The target is a cupin domain-containing protein from Aliarcobacter butzleri, or possibly one domain of it. The site spans several strands and their neighbouring loops, where hydrophobic and aromatic side chains lie among glutamates. The binder is a nanobody, and both chains are numbered sequentially, without an antibody numbering scheme.

Target sequence: MFKNEKIKIEKIVSNGQKSPDNFWYEQEESEYILLLEGFAILQFEDFEVELKKGDCLNIKAFQKHRVKFTSLDEPTIWFAVFY

Starting nanobody: EVQLVESGGGLVQPGGSLRLSCAASGRTFGLNAMGWFRQAPGQEREFVALIRLSSGYTDYSDSAKGRFTISRDNAKNTVYLQMNSLKPEDTGVYFCAAVYHHLSAEFYWGQGTQVTVSS

The predicted pose of the binder on its target:
């Protein structure tokens, strides 16, 4: 993990977990993500995004989202920059 | 991993108040958020409230807004849920929840504390 007063950088691993039913996460930071391995589905209030290896996505501050799915048969590895 | 212990549940009349506590122990370093979910018999566990441990940012379900307040005591690794104006539909088992990172979606749960709102 790298962190200073301006940004935080993390590597995150999912092993098939998904958000609890009817739970939406929002946060005060914007978050840029890159999927390094695996597969995920992020659900937003009005749309979903499927992410596979090499896909990038920016999640704006306070944008509600949840993890609908992560791969069950391989790890899903996220690279995230919070700004 | 983190261990969560709830307390403060009980029987209360409609219109009454309760304060739930959740103490975190074990691997508490790196926790991003803690919060509360509840489950009535035969129902799915539903979100109630969440607090970001670093910033103190709070989020509430529609049913909790205006009646419930989540707060934290960083020195004790403890979060609280102040529940006011309780209604019979608030009855259920209240579970403390914690997560290290929301994208991992790996939630840790306490064993729950029963809240019963009944005359």
């Amino acid at each position: 993990m790298f962190k200073n007063e301006k940004i935080k950088i993390e590597k995150i691993v999912s092993n098939g977990q998904k958000s609890p039913d009817n739970f939406w996460y929002e946060q005060e930071e914007s978050e840029y993500i890159l999927l390094l391995e695996g597969f995920a589905i992020l659900q937003f209030e009005d749309f979903e995004v499927e992410l596979k290896k090499g896909d990038c996505l920016n999640i704006k501050a306070f944008q509600k989202h949840r993890v609908k799915f992560t791969s069950l048969d391989e790890p899903t590895i996220w690279f995230a920059v919070f700004y | 991993e983190v261990q969560l212990v709830e307390s403060g549940g009980g029987l209360v009349q409609p219109g009454g108040s309760l304060r739930l506590s959740c103490a975190a122990s074990g691997r508490t370093f790196g926790l991003n958020a803690m919060g509360w979910f509840r489950q009535a018999p035969g129902q799915e566990r539903e979100f109630v409230a969440l607090i970001r441990l670093s910033s103190g940012y709070t989020d509430y379900s529609d049913s909790a807004k205006g009646r419930f307040t989540i707060s934290r005591d960083n020195a004790k690794n403890t979060v609280y849920l102040q529940m006011n104006s309780l209604k019979p539909e608030d009855t259920g088992v209240y579970f403390c929840a914690a997560v290290y990172h929301h994208l991992s979606a790996e939630f840790y749960w306490g064993q729950g504390t029963q809240v019963t709102v009944s005359s």

At the start, the nanobody's CDR3 loop reaches the target's strands around I12, H65 and W78. CDR2 faces an acidic stretch that includes target E26 and E28, CDR1 meets target Y25, and framework aromatics cover target P20 and F23. Every structure and outcome here is a prediction, with no binding experiment behind it. Each design is made from, and compared with, the best one so far, called the parent.

What does Y57H do in the binder's CDR2?

It is predicted to be harmless but no help, and the parent stays. Y57 hydrogen-bonds to target E26 and lies against E26 and F62. Histidine gives up E26, keeps F62 and touches target E28, so the smaller ring may simply trade one contact for another of similar worth.

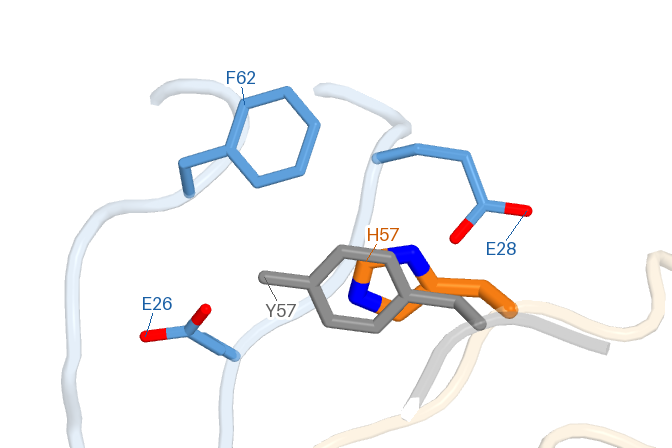
Y57H beside target E26, E28 and F62, with the old side chain gray, the new one orange and target residues blue. Here and below, any dashes link polar atoms that lie close in one sampled model; the text counts only contacts that most of the models share.

How do S104P and A105M fare together in CDR3?

The pair is a predicted loss and is dropped. In the parent, S104 only grazes the target near I12 to S14, while A105 nestles against target Q17, K18 and V67. The variant cannot be placed reliably. Proline may constrain the loop or methionine may crowd it, but their effects cannot be separated.

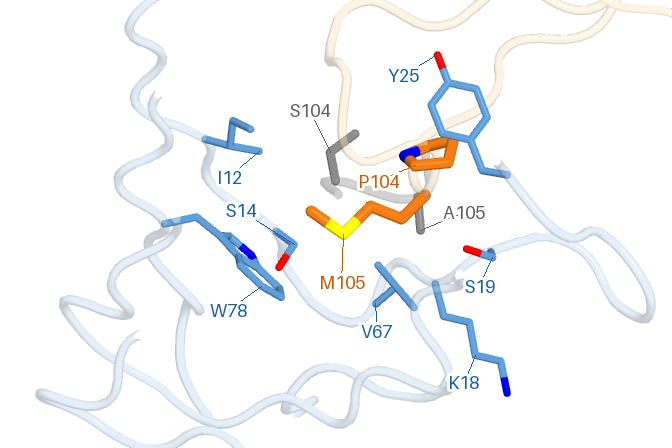
S104P and A105M among target residues including I12, S14, K18 and V67.

What comes of D59Y in CDR2 with L103A in CDR3?

This design is inferior by the score. D59Y removes a negative charge near target E26, which looks favorable in isolation, but L103A cuts back a side chain resting on target L42 and W78. Lost hydrophobic contact is a plausible cause, though no dependable structure supports it and tyrosine could share the blame.

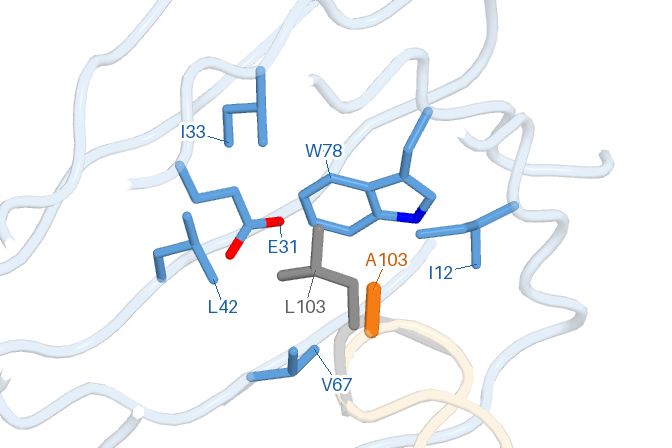
L103A with target I12, E31, I33, L42, V67 and W78.

What if S55L in CDR2 accompanies S104T in CDR3?

The substitutions are predicted to impair binding. Leucine lacks the hydroxyl with which S55 bonds to target E28, and threonine adds a branch close to the CDR3 backbone. Either could matter, but the modelled arrangement is too uncertain to say which.

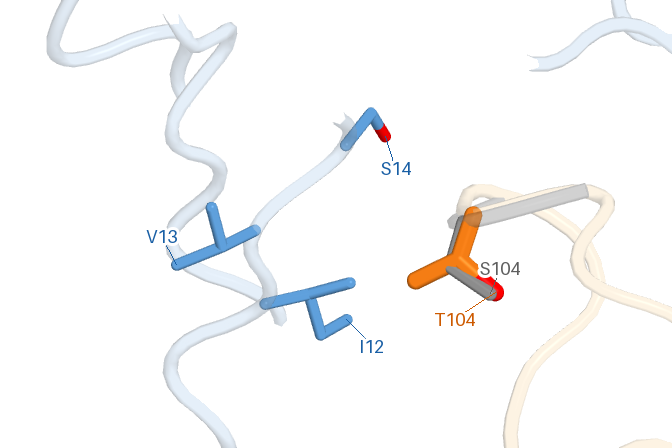
S104T next to target I12, V13 and S14.

How does the CDR3 substitution L103V do alone?

It brings a large predicted loss, and the nanobody has no well-defined position on the target. Valine is still hydrophobic, but it is shorter than leucine and branches nearer the backbone. Meeting target L42 and W78 therefore seems to require a particular shape as well as a nonpolar side chain.

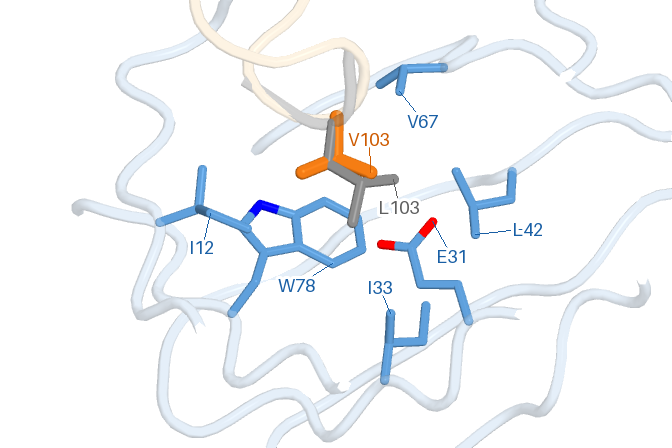
L103V amid target residues including I12, L42 and W78.

What happens with H102N and L103D, side by side in CDR3?

By the model, this design is less likely to bind, so the starting nanobody remains the parent. H102 lies against target Y25 and H65 and hydrogen-bonds to target E31 and H65. Asparagine removes that ring, while aspartate puts a charge where leucine meets hydrophobic residues. Both are plausible costs, although the new contacts cannot be determined.

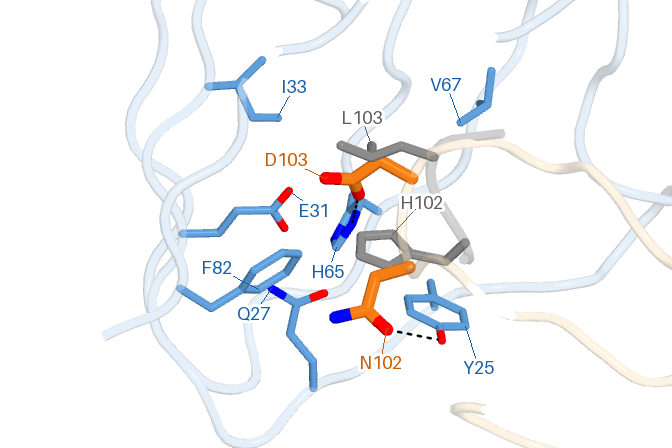
H102N and L103D near target residues including Y25, E31, H65 and F82.

What is the effect of R52Q in CDR2 plus H101Q in CDR3?

The result is a large predicted gain, and both substitutions pass into the new parent. R52 contacts target Y25 and Q27 and forms salt bridges with E28 and E29. Q52 instead hydrogen-bonds to the backbone of target E26, and binder S55 loses its bond to E28.

H101 rests on target I12 and F82, whereas Q101 keeps I12 and adds hydrogen bonds to target E10 and the K11 backbone. Glutamine's flexible amide can both donate and accept hydrogen bonds, which may outweigh the lost salt bridges, but neither substitution can be credited alone.

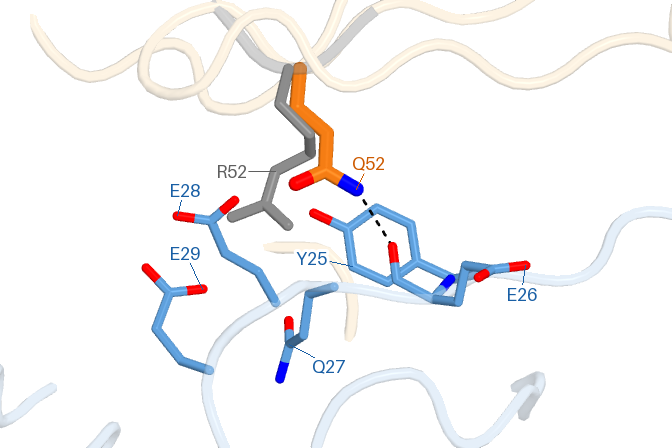
R52Q along the target stretch from Y25 to E29.

Where do L103F and S104G take CDR3?

They leave the design far inferior by the score. In this parent, L103 sits against target I12 and W78, and both L103 and S104 make backbone hydrogen bonds with target S14. Phenylalanine may be too bulky, and glycine may loosen the loop. No trustworthy complex emerges to test either idea.

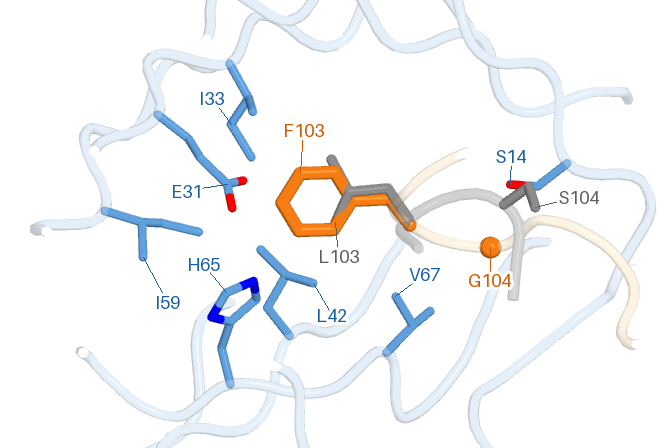
L103F and S104G with target residues including S14, E31, L42 and H65.

What does S104Y do by itself in CDR3?

It is predicted to be very harmful. Tyrosine leans on target I12, but the backbone bond to target S14 disappears. Elsewhere, binder H102 gains a hydrogen bond to target Q27, while binder N32 loses its bond to target Y25. The large ring probably shifts a loop that fits closely with serine.

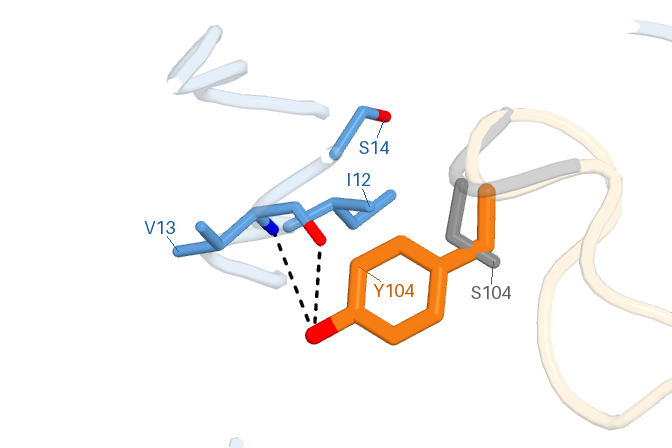
S104Y beside target I12, V13 and S14.

How does CDR1 respond to N32I?

Binding is predicted to be greatly impaired. Isoleucine touches target Y25 but cannot make asparagine's hydrogen bond to it. In CDR3, Q101 loses its bond to target K11, S104 its bond to S14, and E106 its contact with Q17. Binder Q52 gains contact with Y25, and binder D59 a salt bridge to target K64, apparently too little to compensate.

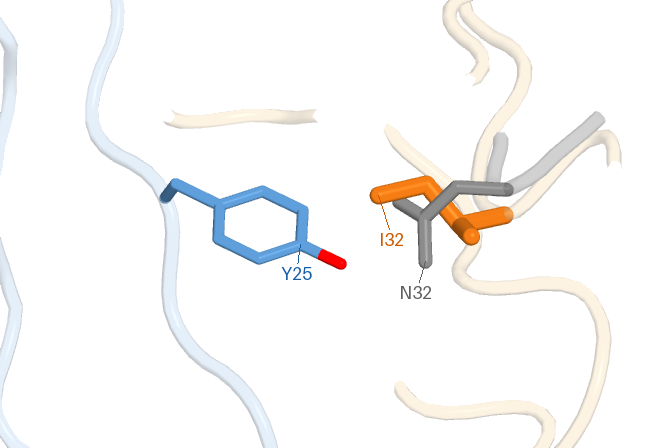
N32I next to target Y25.

What follows from N32D in CDR1 combined with Y57R in CDR2?

The design is superior by the score and becomes the parent. Like tyrosine, R57 lies against target E26, but it forms a salt bridge with that residue and bonds to its backbone, while giving up target F62. D32 loses the bond to target Y25 and sits near the like charge of target E10, and binder Q52 gains contact with Y25. Arginine's charge pairing looks the likelier benefit, although this design does not isolate it.

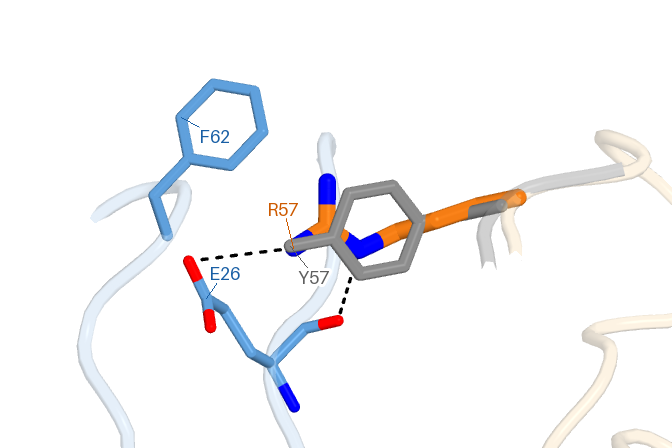
Y57R with target E26 and F62.

What about L103I, which swaps the CDR3 leucine for its isomer?

The model finds this design far less likely to bind. Isoleucine keeps target I12 and W78 and adds L42 and V67, but loses target E31 and the backbone bond to S14. Binder D32 trades its proximity to target E10 for a bond to Y25, while binder Q101 loses its bond to target K11. As with valine, branching beside the backbone may seat the loop poorly.

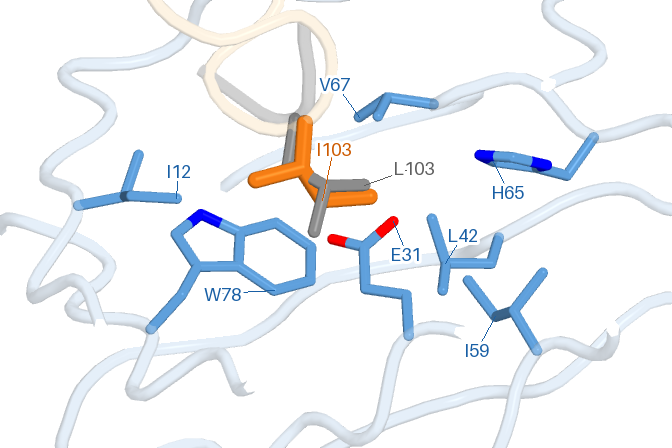
L103I among target residues including I12, E31, L42, V67 and W78.

How do Q101H and H102N play out in CDR3?

Together they are a large predicted loss. H101 keeps target I12 but lacks glutamine's bonds to E10 and K11. N102 retains only target Y25, losing histidine's contacts with H65 and F82 and its hydrogen bonds to Q27, E31 and H65. Binder Q52, R57 and W109 also lose contacts, suggesting that this part of CDR3 helps position the wider interface.

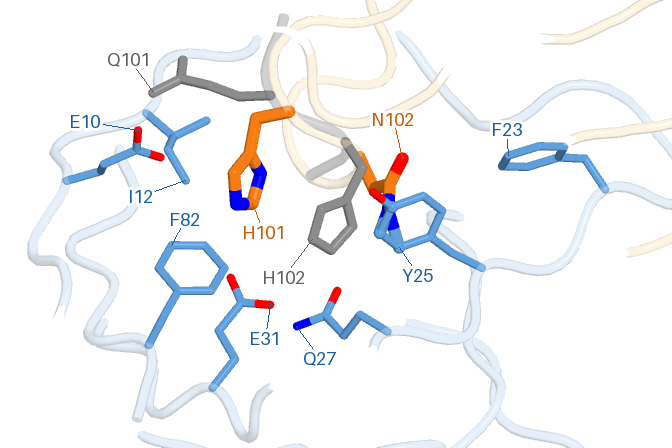
Q101H and H102N with target residues including E10, I12, Y25, Q27 and E31.

What does a positive charge in CDR3 do, as in S104K?

It is predicted to be harmful. Lysine reaches target I12 and bonds to the V13 backbone, at the expense of serine's backbone bond with S14. Other contacts rearrange: binder D32, F47 and Q52 find new ones, but F47 leaves target F23 and binder L50 leaves target Y25. As with tyrosine, a larger residue here seems to disturb the fit.

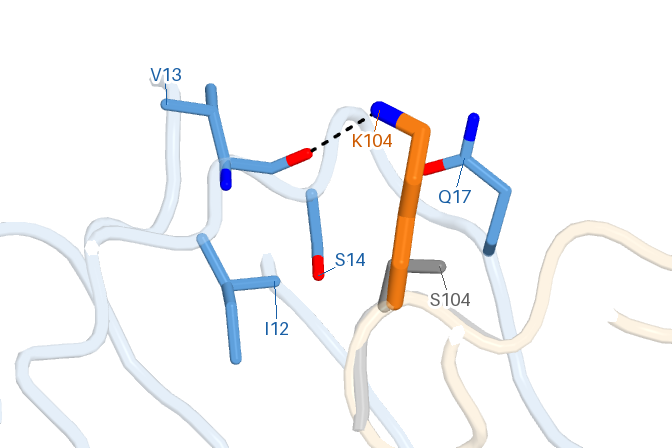
S104K near target I12, V13, S14 and Q17.

What changes when F107Y adds a hydroxyl in CDR3?

The substitution is predicted to improve binding and is carried forward. Tyrosine covers target P20 and F23 just as phenylalanine does, and both are good partners for an aromatic ring. Binder L103 loses its backbone bond to target S14 and no new bond appears, so the contacts do not explain the gain.

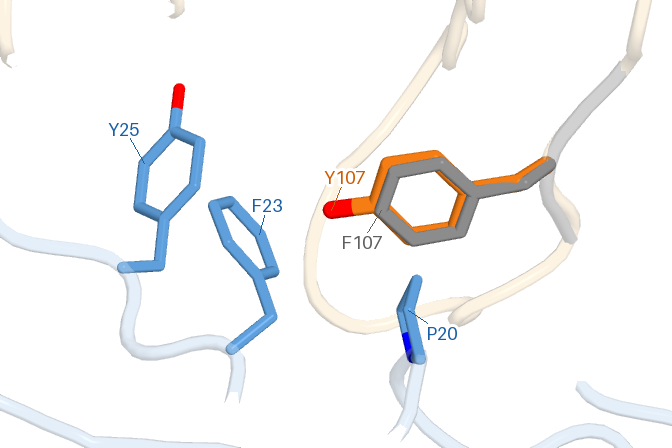
F107Y with target P20, F23 and Y25.

What happens when R57Y in CDR2 and Q101H in CDR3 restore two starting residues?

The design is inferior by the score. Y57 hydrogen-bonds to target E26 and touches E28 and F62, but cannot form the salt bridge. H101 keeps target I12 and bonds to E10, yet loses the K11 backbone. Either loss could outweigh the accompanying gains, in which binder Q52 meets target Q27 and L103 recovers its bond to S14.

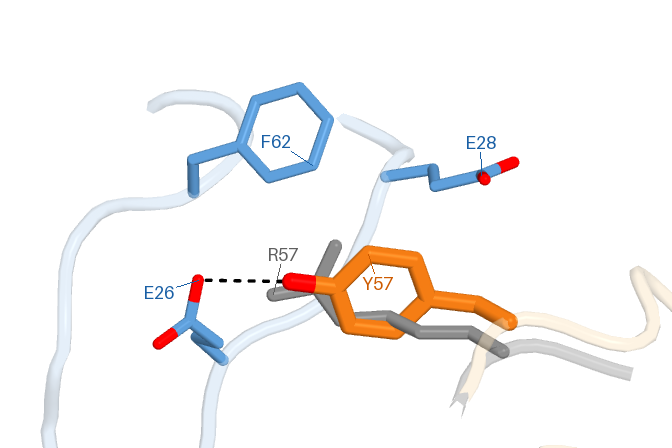
R57Y beside target E26, E28 and F62.

How does reversing a CDR2 charge with R57D turn out?

It is predicted to impair binding severely. Arginine's interactions with target E26 vanish, and aspartate sits near target E28, where repulsion is likely. In CDR3, Q101 and H102 lose their bonds to target K11 and Q27, respectively, although L103 regains its bond to target S14.

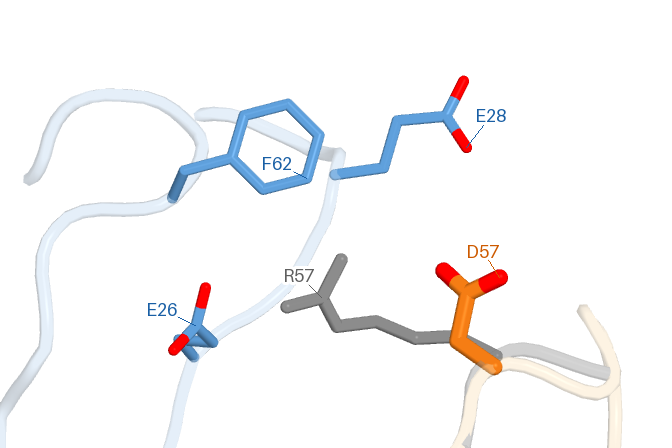
R57D with target E26, E28 and F62.

And what of an uncharged residue there, with R57I?

This is a predicted loss. Isoleucine touches target E28 but replaces none of arginine's interactions with E26, and binder L103 again recovers its bond to target S14. Arginine ranks above isoleucine, and aspartate fares worst, which suggests that this acidic loop favors a positive partner.

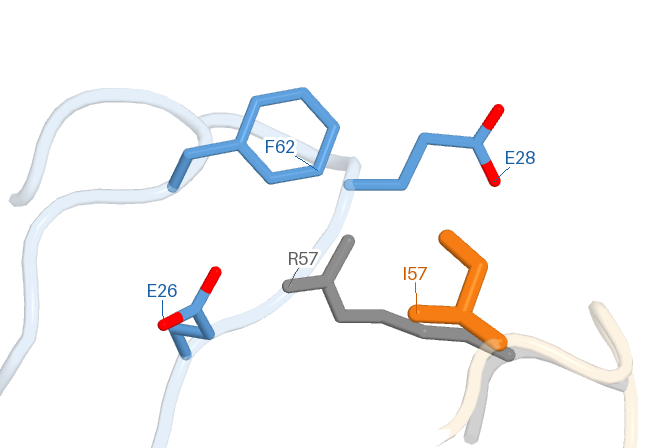
R57I near target E26, E28 and F62.

What results from A33V in CDR1 together with H102M in CDR3?

By the model, the nanobody is far less likely to bind, and the parent stands. A33 only brushes target Y25, whereas valine rests on F23 and Y25. Methionine contacts target Y25, H65, R66 and V67, but loses histidine's hydrogen bonds to Q27, E31 and H65. Added nonpolar contact seems a poor exchange for that network, though valine may contribute to the loss.

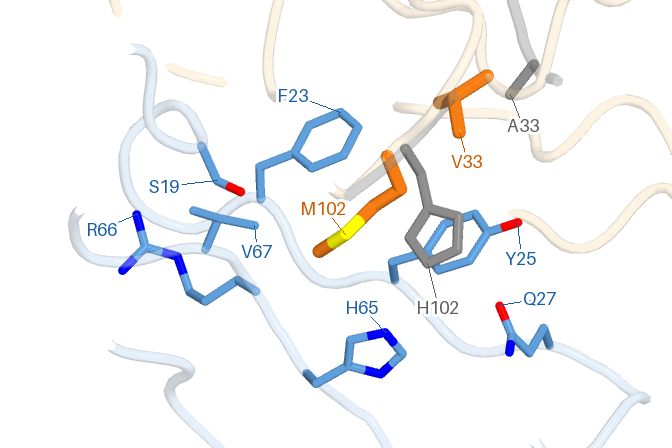
A33V and H102M among target residues including F23, Y25, Q27 and H65.

The best design overall carries N32D, R52Q, Y57R, H101Q and F107Y. It is far superior to the start by the score, and its interface is modelled with confidence.

Final nanobody: EVQLVESGGGLVQPGGSLRLSCAASGRTFGLDAMGWFRQAPGQEREFVALIQLSSGRTDYSDSAKGRFTISRDNAKNTVYLQMNSLKPEDTGVYFCAAVYQHLSAEYYWGQGTQVTVSS

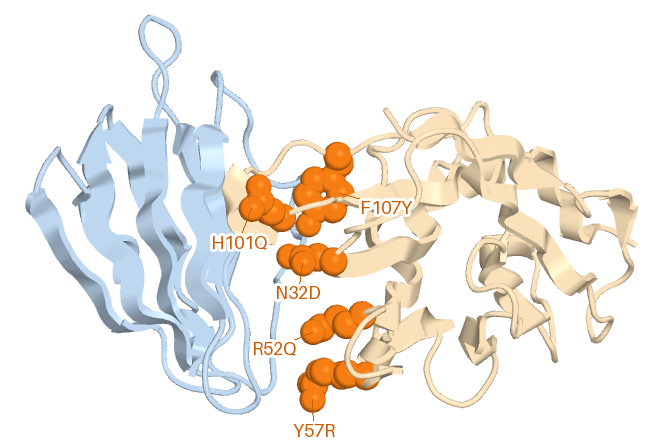
The whole final complex, with the target pale blue, the binder pale orange and side chains that differ from the start as orange spheres.

So what does this target want from a binder?

The predictions favor a closely fitted CDR3. Glutamine at 101 reaches the target's K11 backbone, and histidine at 102 bonds to target Q27, E31 and H65, though both positions are tested only in paired substitutions. Single substitutions support leucine at 103, against target I12 and W78, and the small serine at 104, beside target S14. Tyrosine is preferred to phenylalanine at 107, where it joins binder F37, F47 and W109 over the target's P20 and F23 patch.

In CDR2, the predictions favor arginine at 57, paired with target E26, while glutamine at 52 bonds to that residue's backbone. In CDR1, position 32 appears to suit a small polar side chain. They disfavor isoleucine at 32, an acidic or aliphatic residue at 57, bulk at 104, and even close relatives of leucine at 103.